# Redesigning an antibody against a Roadblock/LAMTOR2 protein

## The starting design

We begin with an antibody Fv that sits against helices and the C-terminal tail of its target, a Roadblock/LAMTOR2 domain-containing protein from Nitrosopumilales. Every structure and binding effect here, however plausible, is computed rather than measured.

The target sequence is: MSDSNYDKVKHLVEVEDDILAVFTVALGRENHMENLSIAKNAKITENFVDNIFAKLQGNFRNMKEELERDNILGRLKWTINETERIRTLIIYEKDRAVFVLIKSTTSLSDTVDNILGYYYESEDPPKDLFRI

The starting antibody is: VH: EVQLLESGGGLVQPGGSLRLSCAASGFTLKVGRMMWVRQAPGKGLEWVSGIWLVTGGIVYADSVKGRFTISRDNSKNTLYLQMNSLRAEDTAVYYCAYRRRLYFPNSVRDIWGQGTMVTVSS VL: DIQMTQSPSTLSASVGDRVTITCRASQSISSYLAWYQQKPGKAPKLLIYKASSLQSGVPSRFSGSGSGTEFTLTISSLQPDDFATYYCQQEYSGYTFGQGTKVEIK

A model of the two together, with the target as the first chain:
Amino acid sequence: MSDSNYDKVKHLVEVEDDILAVFTVALGRENHMENLSIAKNAKITENFVDNIFAKLQGNFRNMKEELERDNILGRLKWTINETERIRTLIIYEKDRAVFVLIKSTTSLSDTVDNILGYYYESEDPPKDLFRI
Amino acid sequence: EVQLLESGGGLVQPGGSLRLSCAASGFTLKVGRMMWVRQAPGKGLEWVSGIWLVTGGIVYADSVKGRFTISRDNSKNTLYLQMNSLRAEDTAVYYCAYRRRLYFPNSVRDIWGQGTMVTVSS
Amino acid sequence: DIQMTQSPSTLSASVGDRVTITCRASQSISSYLAWYQQKPGKAPKLLIYKASSLQSGVPSRFSGSGSGTEFTLTISSLQPDDFATYYCQQEYSGYTFGQGTKVEIK
């Protein structure tokens, strides 16, 4: 296995046609989008993405801190927000969060399964703490 | 429902060329990895080539480097293996295989075709 | 390419026997190893991935263990459906197979 996590994020925008944009945010910084990729056919601007991030930036770090406090629940892996036009999938790494902006189309489960299946391809399934 | 179907095998003289196809149905070749694996009559499995579908990364076995080229056509949902400078030892059934991680539920989808026979003989 | 060596090449066993097949890699492959079963005239079937994870639909009598360079496939109680050839495959760098282990009825 010679690929890297950098390569995965770089190509993440290509995983599904419904993906509008992908970017990363360092967890120790505010208002810092990095590694922005806008899908070729998305017809959106960087300013559009900035506006969406501005709506989300206030709470995602606090959510990670609260849920991981005292290690009762373990590490926060990902969250998703579904609105009528935009789905926002946030995948948490140790030092950054990966934001995936997705059109709200017909198949939420297929789209998210492709993204998470691609992203976690090299990791084992969670051990038997809860069955889902 | 989901399947892979290989085609393009046949009889060819040493030094010749063939192009194998692997058509996917019931799913789209977008996420995961694919490979070509061959098996000479009465022998074991031998990996030939692989491709990661999202990144486009490609890898070849040492025995075929420089002679074989893996590729895909997303519009036709098809994987290809271009085989050049064929030798007698390339005689085998050629399988294509697909693997991807499913997240819901956490599992692996592993699909093989039925194989197509390539015979390299004078 | 990473070389994979299986042992034994052929194994005779009776229904109910515990069967163990080993696979050695020429270098560390971490846990990136799969086990396949193949019956005559058919494509291989995945049994175990990532050294120890059981594929969906595979009976629980199959198990895998190991990491680094040494790996084991175990069939806890051999059944008639288990007479086949078994291959390990490294997935660390390329996808090379071991030479196979044929499990035959005694």

Numbering runs sequentially along each chain, with no antibody scheme. The heavy-chain CDR-H3 loop dominates the interface. Its Tyr103 and Phe104 lie against the target's Trp78 and Leu116, while its Arg100 forms a salt bridge with the target's Asp113. At the edges, heavy-chain Lys30 and light-chain Lys50 pair with the target's Asp17 and Asp124, respectively.

A script chooses the changes, and each trial is compared with the working design, the best one so far.

## Trial 1: heavy-chain Val54 to Ile, Thr55 to Asp, Arg101 to Tyr

The heavy chain is changed by Val54 to Ile and Thr55 to Asp in CDR-H2, and Arg101 to Tyr in CDR-H3. What follows is a predicted enhancement of binding, so this becomes the working design.

Ile54 keeps the target's His11 and Tyr118 but loses Val15. Asp55 trades the target's His11 for a salt bridge with Lys127. Tyr101 gives up arginine's hydrogen bonds to the target backbone, adding contact with the target's Tyr118 and a hydrogen bond to Asp124. The pose also shifts, so no single change can take the credit.

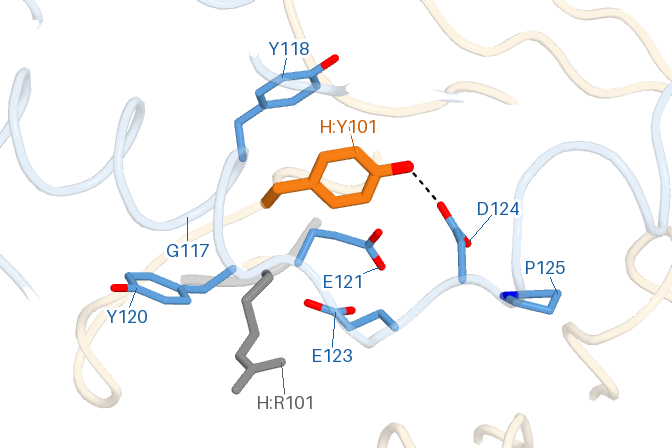
Heavy-chain Arg101 to Tyr, with the old side chain gray, the new one orange, and target residues including Tyr118, Glu121 and Asp124 blue. These views use one predicted model apiece and draw its polar contacts as dashes; some don't hold up in repeat predictions, and the text doesn't count them.

## Trial 2: heavy-chain Trp52 to Asp, Asp55 to Trp, Phe104 to Arg

Under heavy-chain Trp52 to Asp, Asp55 to Trp and Phe104 to Arg, predicted binding is far worse.

Position 52 loses its hydrogen bond to the target's Asp124. Trp55 exchanges a salt bridge for broad packing around the target's His11 and Phe130. Arg104 pairs with the target's Asp110 and Asp113 but leaves Val112. The pose moves, and these new contacts apparently fail to repay the losses.

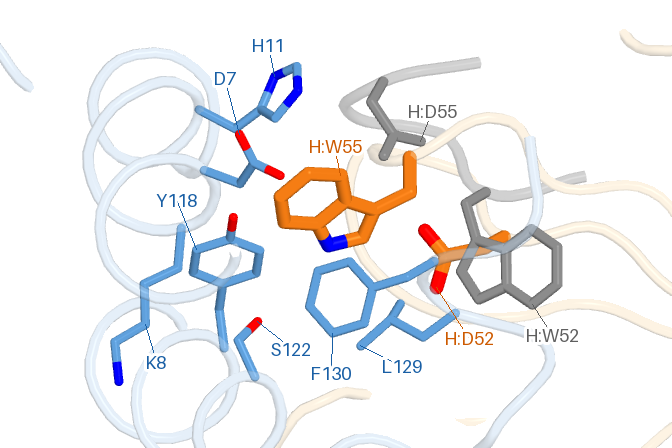
Heavy-chain Asp55 to Trp and Trp52 to Asp, with target His11, Tyr118, Leu129 and Phe130.

## Trial 3: heavy-chain Leu102 to Arg

Given heavy-chain Leu102 to Arg, predicted binding rises, and we carry the change forward.

Leucine merely rests against the target's Asp113. Arginine keeps that contact and forms salt bridges with both Asp110 and Asp113, about a helical turn apart. The likely gain comes from facing an acidic patch with a positive charge in place of a hydrocarbon.

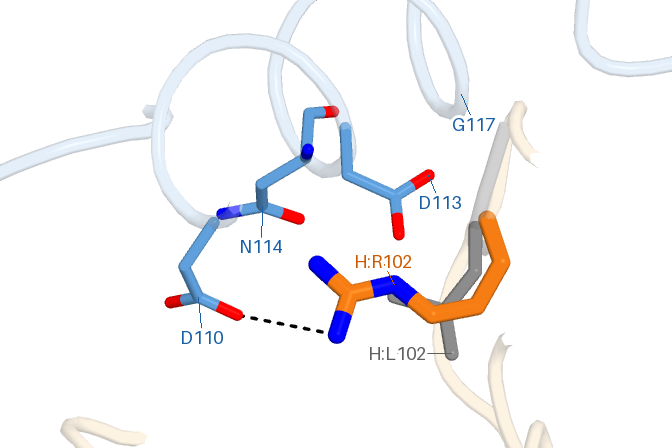
Heavy-chain Leu102 to Arg beside target Asp110, Asp113 and Asn114.

## Trial 4: heavy-chain Ser107 to Thr

Applied to this binder, heavy-chain Ser107 to Thr is predicted to be about neutral, and we keep serine.

Both hydroxyls hydrogen-bond to the target's Asp113. The extra methyl group seems to be tolerated without adding anything.

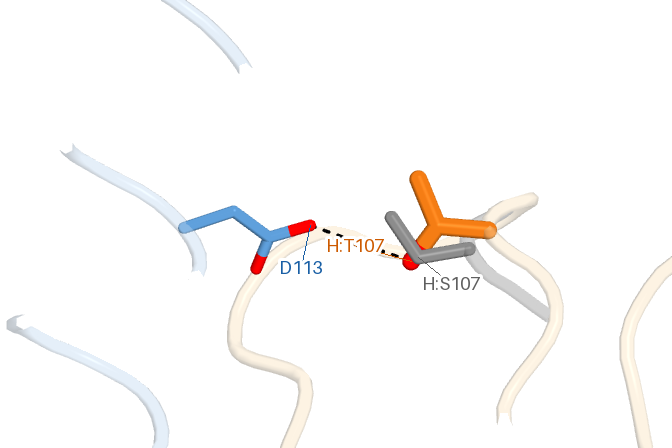
Heavy-chain Ser107 to Thr beside target Asp113.

## Trial 5: heavy-chain Lys30 to Asn, Phe104 to Lys

The heavy chain is changed by Lys30 to Asn and Phe104 to Lys. What follows is a severe predicted impairment.

Asparagine cannot reproduce Lys30's salt bridge with the target's Asp17, and lysine puts a charge where Phe104 meets the target's Val112. Either could matter, but the variant's placement is too uncertain for us to read new contacts.

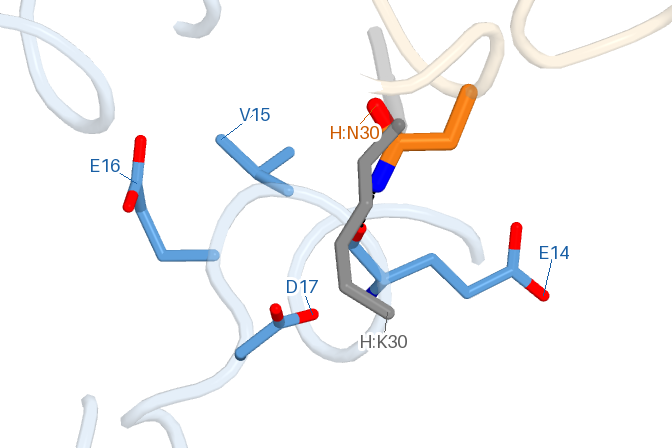
Heavy-chain Lys30 to Asn near target Val15, Glu16 and Asp17.

## Trial 6: heavy-chain Tyr103 to Trp, Arg109 to Gln

Under heavy-chain Tyr103 to Trp and Arg109 to Gln, modelled binding is much worse.

Trp103 fills the same site but lacks tyrosine's hydrogen bond to the target's Trp78. Neutral Gln109 loses arginine's salt bridge with the target's Glu123. The pose shifts, and we cannot separate the two effects.

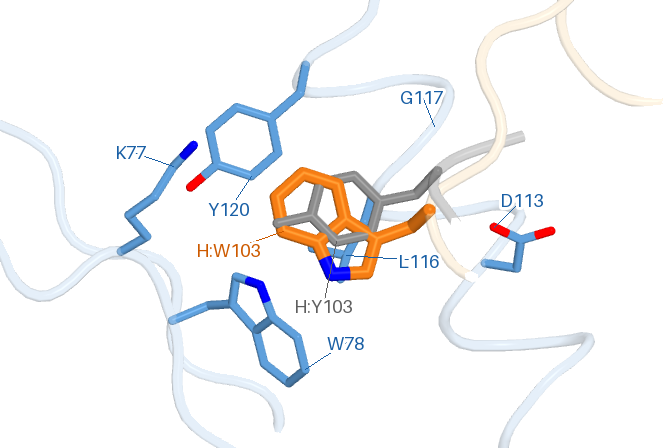
Heavy-chain Tyr103 to Trp among target Trp78, Asp113, Leu116 and Tyr120.

## Trial 7: heavy-chain Asp55 to Thr

Given heavy-chain Asp55 to Thr, a return to the starting residue, predicted binding drops sharply.

In the working design, Asp55 now pairs with the target's Arg131. Threonine settles against the target's His11 instead, the pose shifts, and heavy-chain Trp52 leaves the target's Phe130. With these neighbours, aspartate probably helps hold the target's tail.

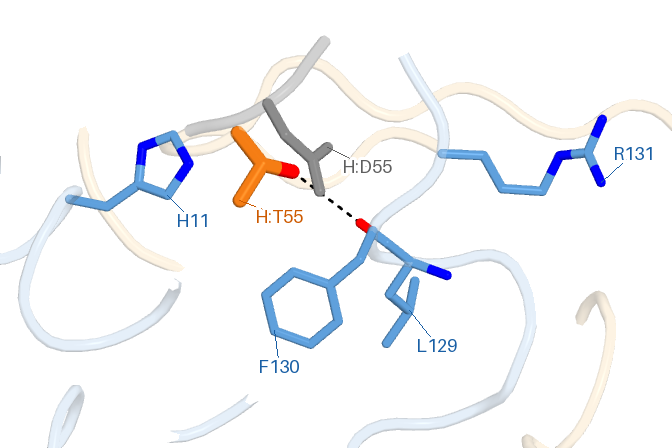
Heavy-chain Asp55 to Thr with target His11, Phe130 and Arg131.

## Trial 8: heavy-chain Arg109 to Phe

Applied alone, heavy-chain Arg109 to Phe is predicted to be highly detrimental.

The salt bridge with the target's Glu123 disappears, the ring finds no lasting partner, and the pose shifts. This suggests that the acidic surface here calls for arginine's charge and reach.

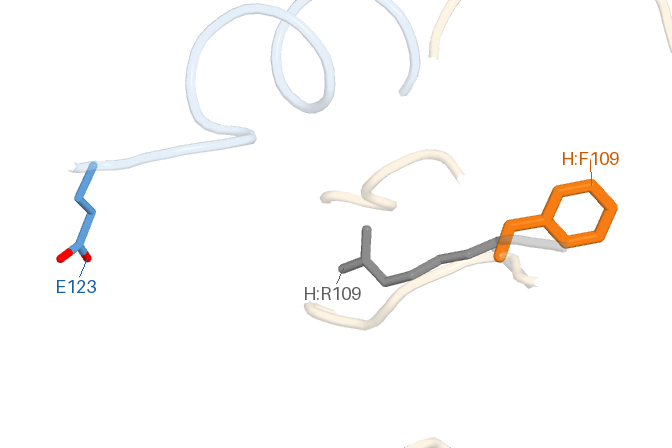
Heavy-chain Arg109 to Phe near target Glu123.

## Trial 9: heavy-chain Tyr103 to Phe

The binder is changed by heavy-chain Tyr103 to Phe. What follows is a large predicted impairment.

The ring still lies against the target's Trp78, Asp113, Leu116 and Tyr120, but the hydrogen bond to Trp78 goes and the pose moves. Only a hydroxyl has been removed. Since tryptophan also lacks this bond, we can infer that it helps seat the loop.

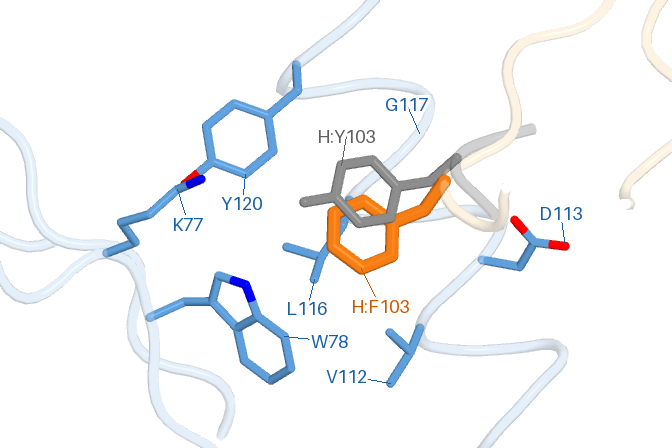
Heavy-chain Tyr103 to Phe among target Trp78, Leu116 and Tyr120.

## Trial 10: heavy-chain Val31 to Ile, Ser107 to Pro, Arg109 to Ile

Under heavy-chain Val31 to Ile, Ser107 to Pro and Arg109 to Ile, computed binding is far worse.

In the shifted pose, Ile31 keeps the target's Val15 but loses Tyr118. Pro107 has no hydroxyl for the target's Asp113, and Ile109 has no charge for its Glu123. Given trial 8, losing the arginine might be explanation enough.

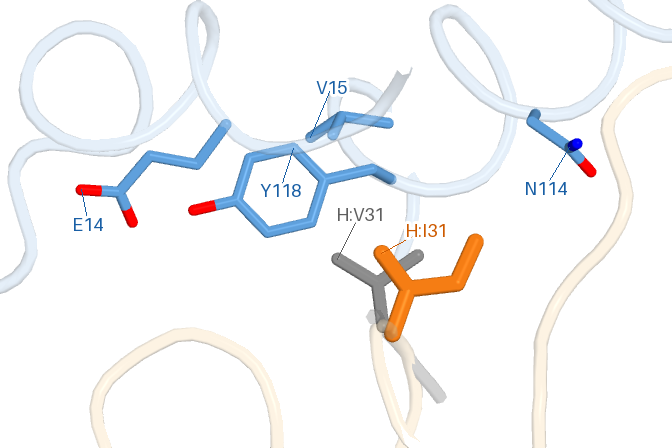
Heavy-chain Val31 to Ile near target Val15 and Tyr118.

## Trial 11: heavy-chain Lys30 to Asp and Arg109 to Lys, light-chain Lys50 to His

Given heavy-chain Lys30 to Asp and Arg109 to Lys, plus light-chain Lys50 to His, predicted binding falls steeply.

No reliable pose emerges. Asp30 may repel the target's Asp17, lysine's former partner. Lys109 keeps the charge but is shorter than arginine, and His50 may not reach the target's Ser122 backbone as lysine does. These remain guesses.

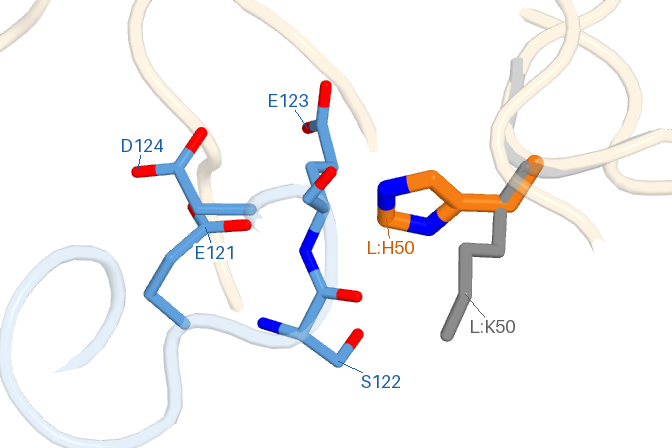
Light-chain Lys50 to His, laid onto the earlier design's pose, near target Glu121 through Asp124.

## Trial 12: heavy-chain Ile54 to Asn and Phe104 to Leu, light-chain Tyr32 to Leu

Applied together, heavy-chain Ile54 to Asn and Phe104 to Leu, with light-chain Tyr32 to Leu, are predicted to be detrimental.

Asn54 only grazes the target's His11, where isoleucine sits firmly. Leu104 exchanges the target's Val112 for Ser109. Light-chain Leu32 loses tyrosine's contact with the target's Glu123, Asp124 and Pro125. The pose shifts, and thinner packing is a plausible shared cause.

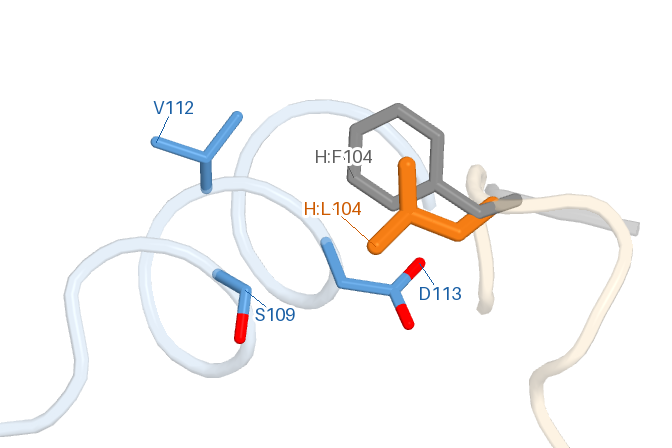
Heavy-chain Phe104 to Leu with target Ser109, Val112 and Asp113.

## Trial 13: heavy-chain Trp52 to Tyr, Asp55 to Ala, Tyr101 to Leu

The heavy chain is changed by Trp52 to Tyr, Asp55 to Ala and Tyr101 to Leu. What follows is essentially no predicted effect, so the working design stays.

Position 52 moves from the target's Phe130 to Leu129, and Ala55 loses the salt bridge to the target's Arg131. Leu101 keeps the target's Tyr118 and Glu121 but loses Gly117 and Asp124. In the shifted pose, heavy-chain Val59 meets the target's Asp128, which may partly compensate. The bridge from Asp55 thus appears dispensable in some settings.

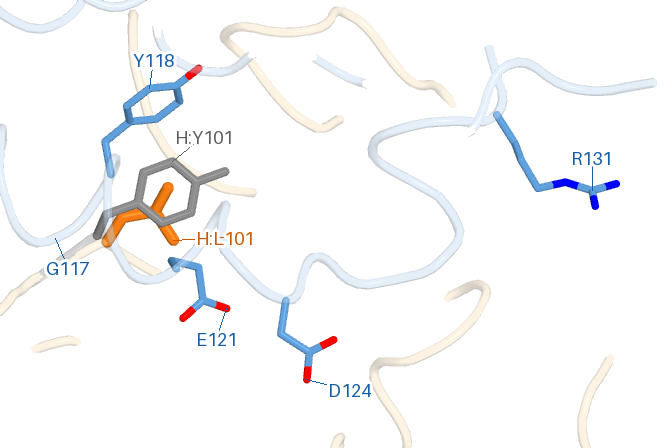
Heavy-chain Tyr101 to Leu near target Gly117, Tyr118, Glu121 and Asp124.

## Trial 14: heavy-chain Phe104 to Tyr

Under heavy-chain Phe104 to Tyr, predicted binding is worse.

The backbone still hydrogen-bonds to the target's Asp113, but the ring leaves the target's Val112, a contact that arginine and leucine also lose. A hydroxyl seems valuable at position 103 yet unwelcome one residue along.

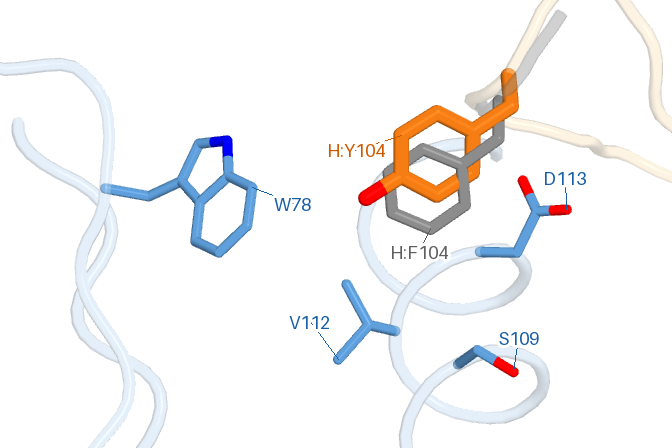
Heavy-chain Phe104 to Tyr with target Trp78, Val112 and Asp113.

## Trial 15: heavy-chain Val108 to Arg, light-chain Tyr32 to Arg

Given heavy-chain Val108 to Arg and light-chain Tyr32 to Arg, predicted binding rises, and both changes join the working design.

Light-chain Arg32, in CDR-L1, replaces tyrosine's packing with a salt bridge to the target's Glu123 and a hydrogen bond to the Asp124 backbone. Heavy-chain Ile58 gains a backbone hydrogen bond with the target's Phe130. Neither residue at heavy-chain 108 holds a steady target contact, though added positive charge could help from a distance. We cannot divide the credit.

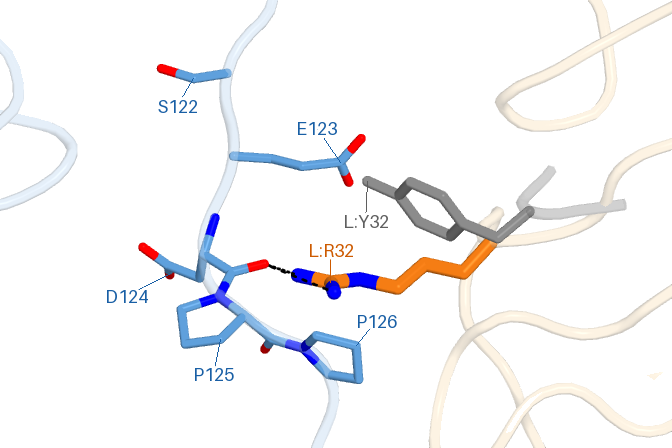
Light-chain Tyr32 to Arg with target Glu123, Asp124 and Pro125.

## Trial 16: heavy-chain Gly32 to Arg, Arg99 to Tyr

Applied to this binder, heavy-chain Gly32 to Arg and Arg99 to Tyr are predicted to be strongly detrimental, so neither is kept.

Neither original residue holds a steady target contact. Tyr99 makes none either, and Arg32 only brushes the target's Val15, Glu16 and Asn114. The pose shifts, and heavy-chain Trp52 leaves the target's Pro125 and Pro126. Direct contacts explain little here, and altered loop shape is one possibility.

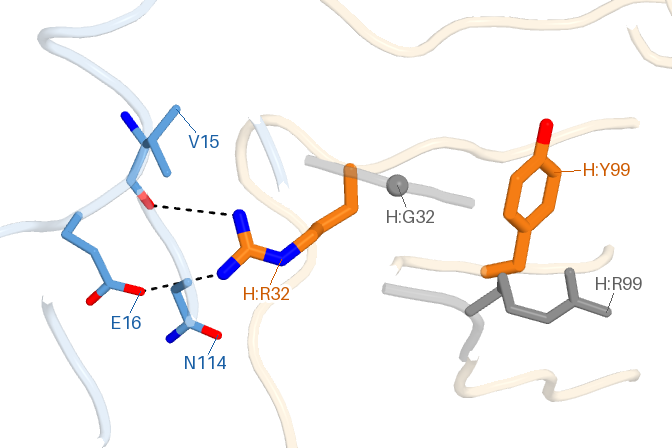
Heavy-chain Gly32 to Arg and Arg99 to Tyr, with target Val15, Glu16 and Asn114.

## The final design and what the target wants

The best design overall comes from trial 15. It carries heavy-chain Ile54, Asp55, Tyr101, Arg102 and Arg108, with light-chain Arg32. Its predicted binding is far better than that of the start, and its interface is modelled with confidence.

Its sequence is: VH: EVQLLESGGGLVQPGGSLRLSCAASGFTLKVGRMMWVRQAPGKGLEWVSGIWLIDGGIVYADSVKGRFTISRDNSKNTLYLQMNSLRAEDTAVYYCAYRRYRYFPNSRRDIWGQGTMVTVSS VL: DIQMTQSPSTLSASVGDRVTITCRASQSISSRLAWYQQKPGKAPKLLIYKASSLQSGVPSRFSGSGSGTEFTLTISSLQPDDFATYYCQQEYSGYTFGQGTKVEIK

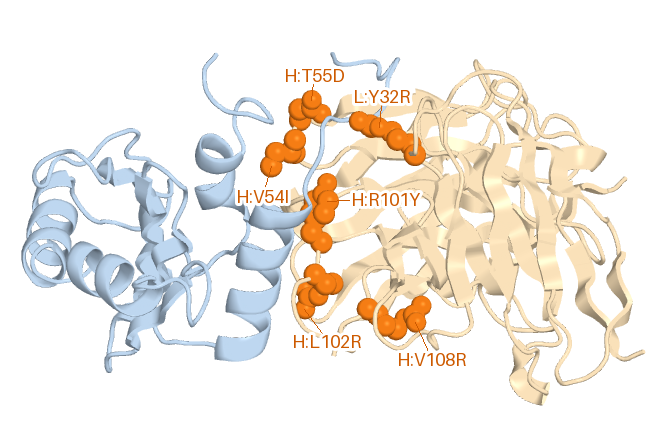
The final complex, with the target pale blue, the binder pale orange, and side chains that differ from the start as orange spheres.

The predictions favor an aromatic centre surrounded by well-placed positive charges. Heavy-chain 103 wants tyrosine, with its hydroxyl at the target's Trp78, and 104 wants phenylalanine against the target's Val112. Arginine at heavy-chain 102 and serine or threonine at 107 suit the target's Asp110 and Asp113 patch. Heavy-chain Arg109 and light-chain Arg32 and Lys50 serve the target's Glu121 and Glu123, with Arg109 finishing on Glu121.

At the edges, the predictions favor keeping heavy-chain Lys30 opposite the target's Asp17, although it is never changed alone. Heavy-chain Trp52, Asp55 and Tyr101 engage the target's last helix and tail, but can be replaced together at little predicted cost.

They argue against uncharged residues at heavy-chain 109, other rings at 103 or 104, and threonine at 55 in this setting. They also argue against adding arginine indiscriminately: it accompanies predicted losses at heavy-chain 32 and 104, and its clearest benefit comes where it replaces a nonpolar side chain that already faces an acid.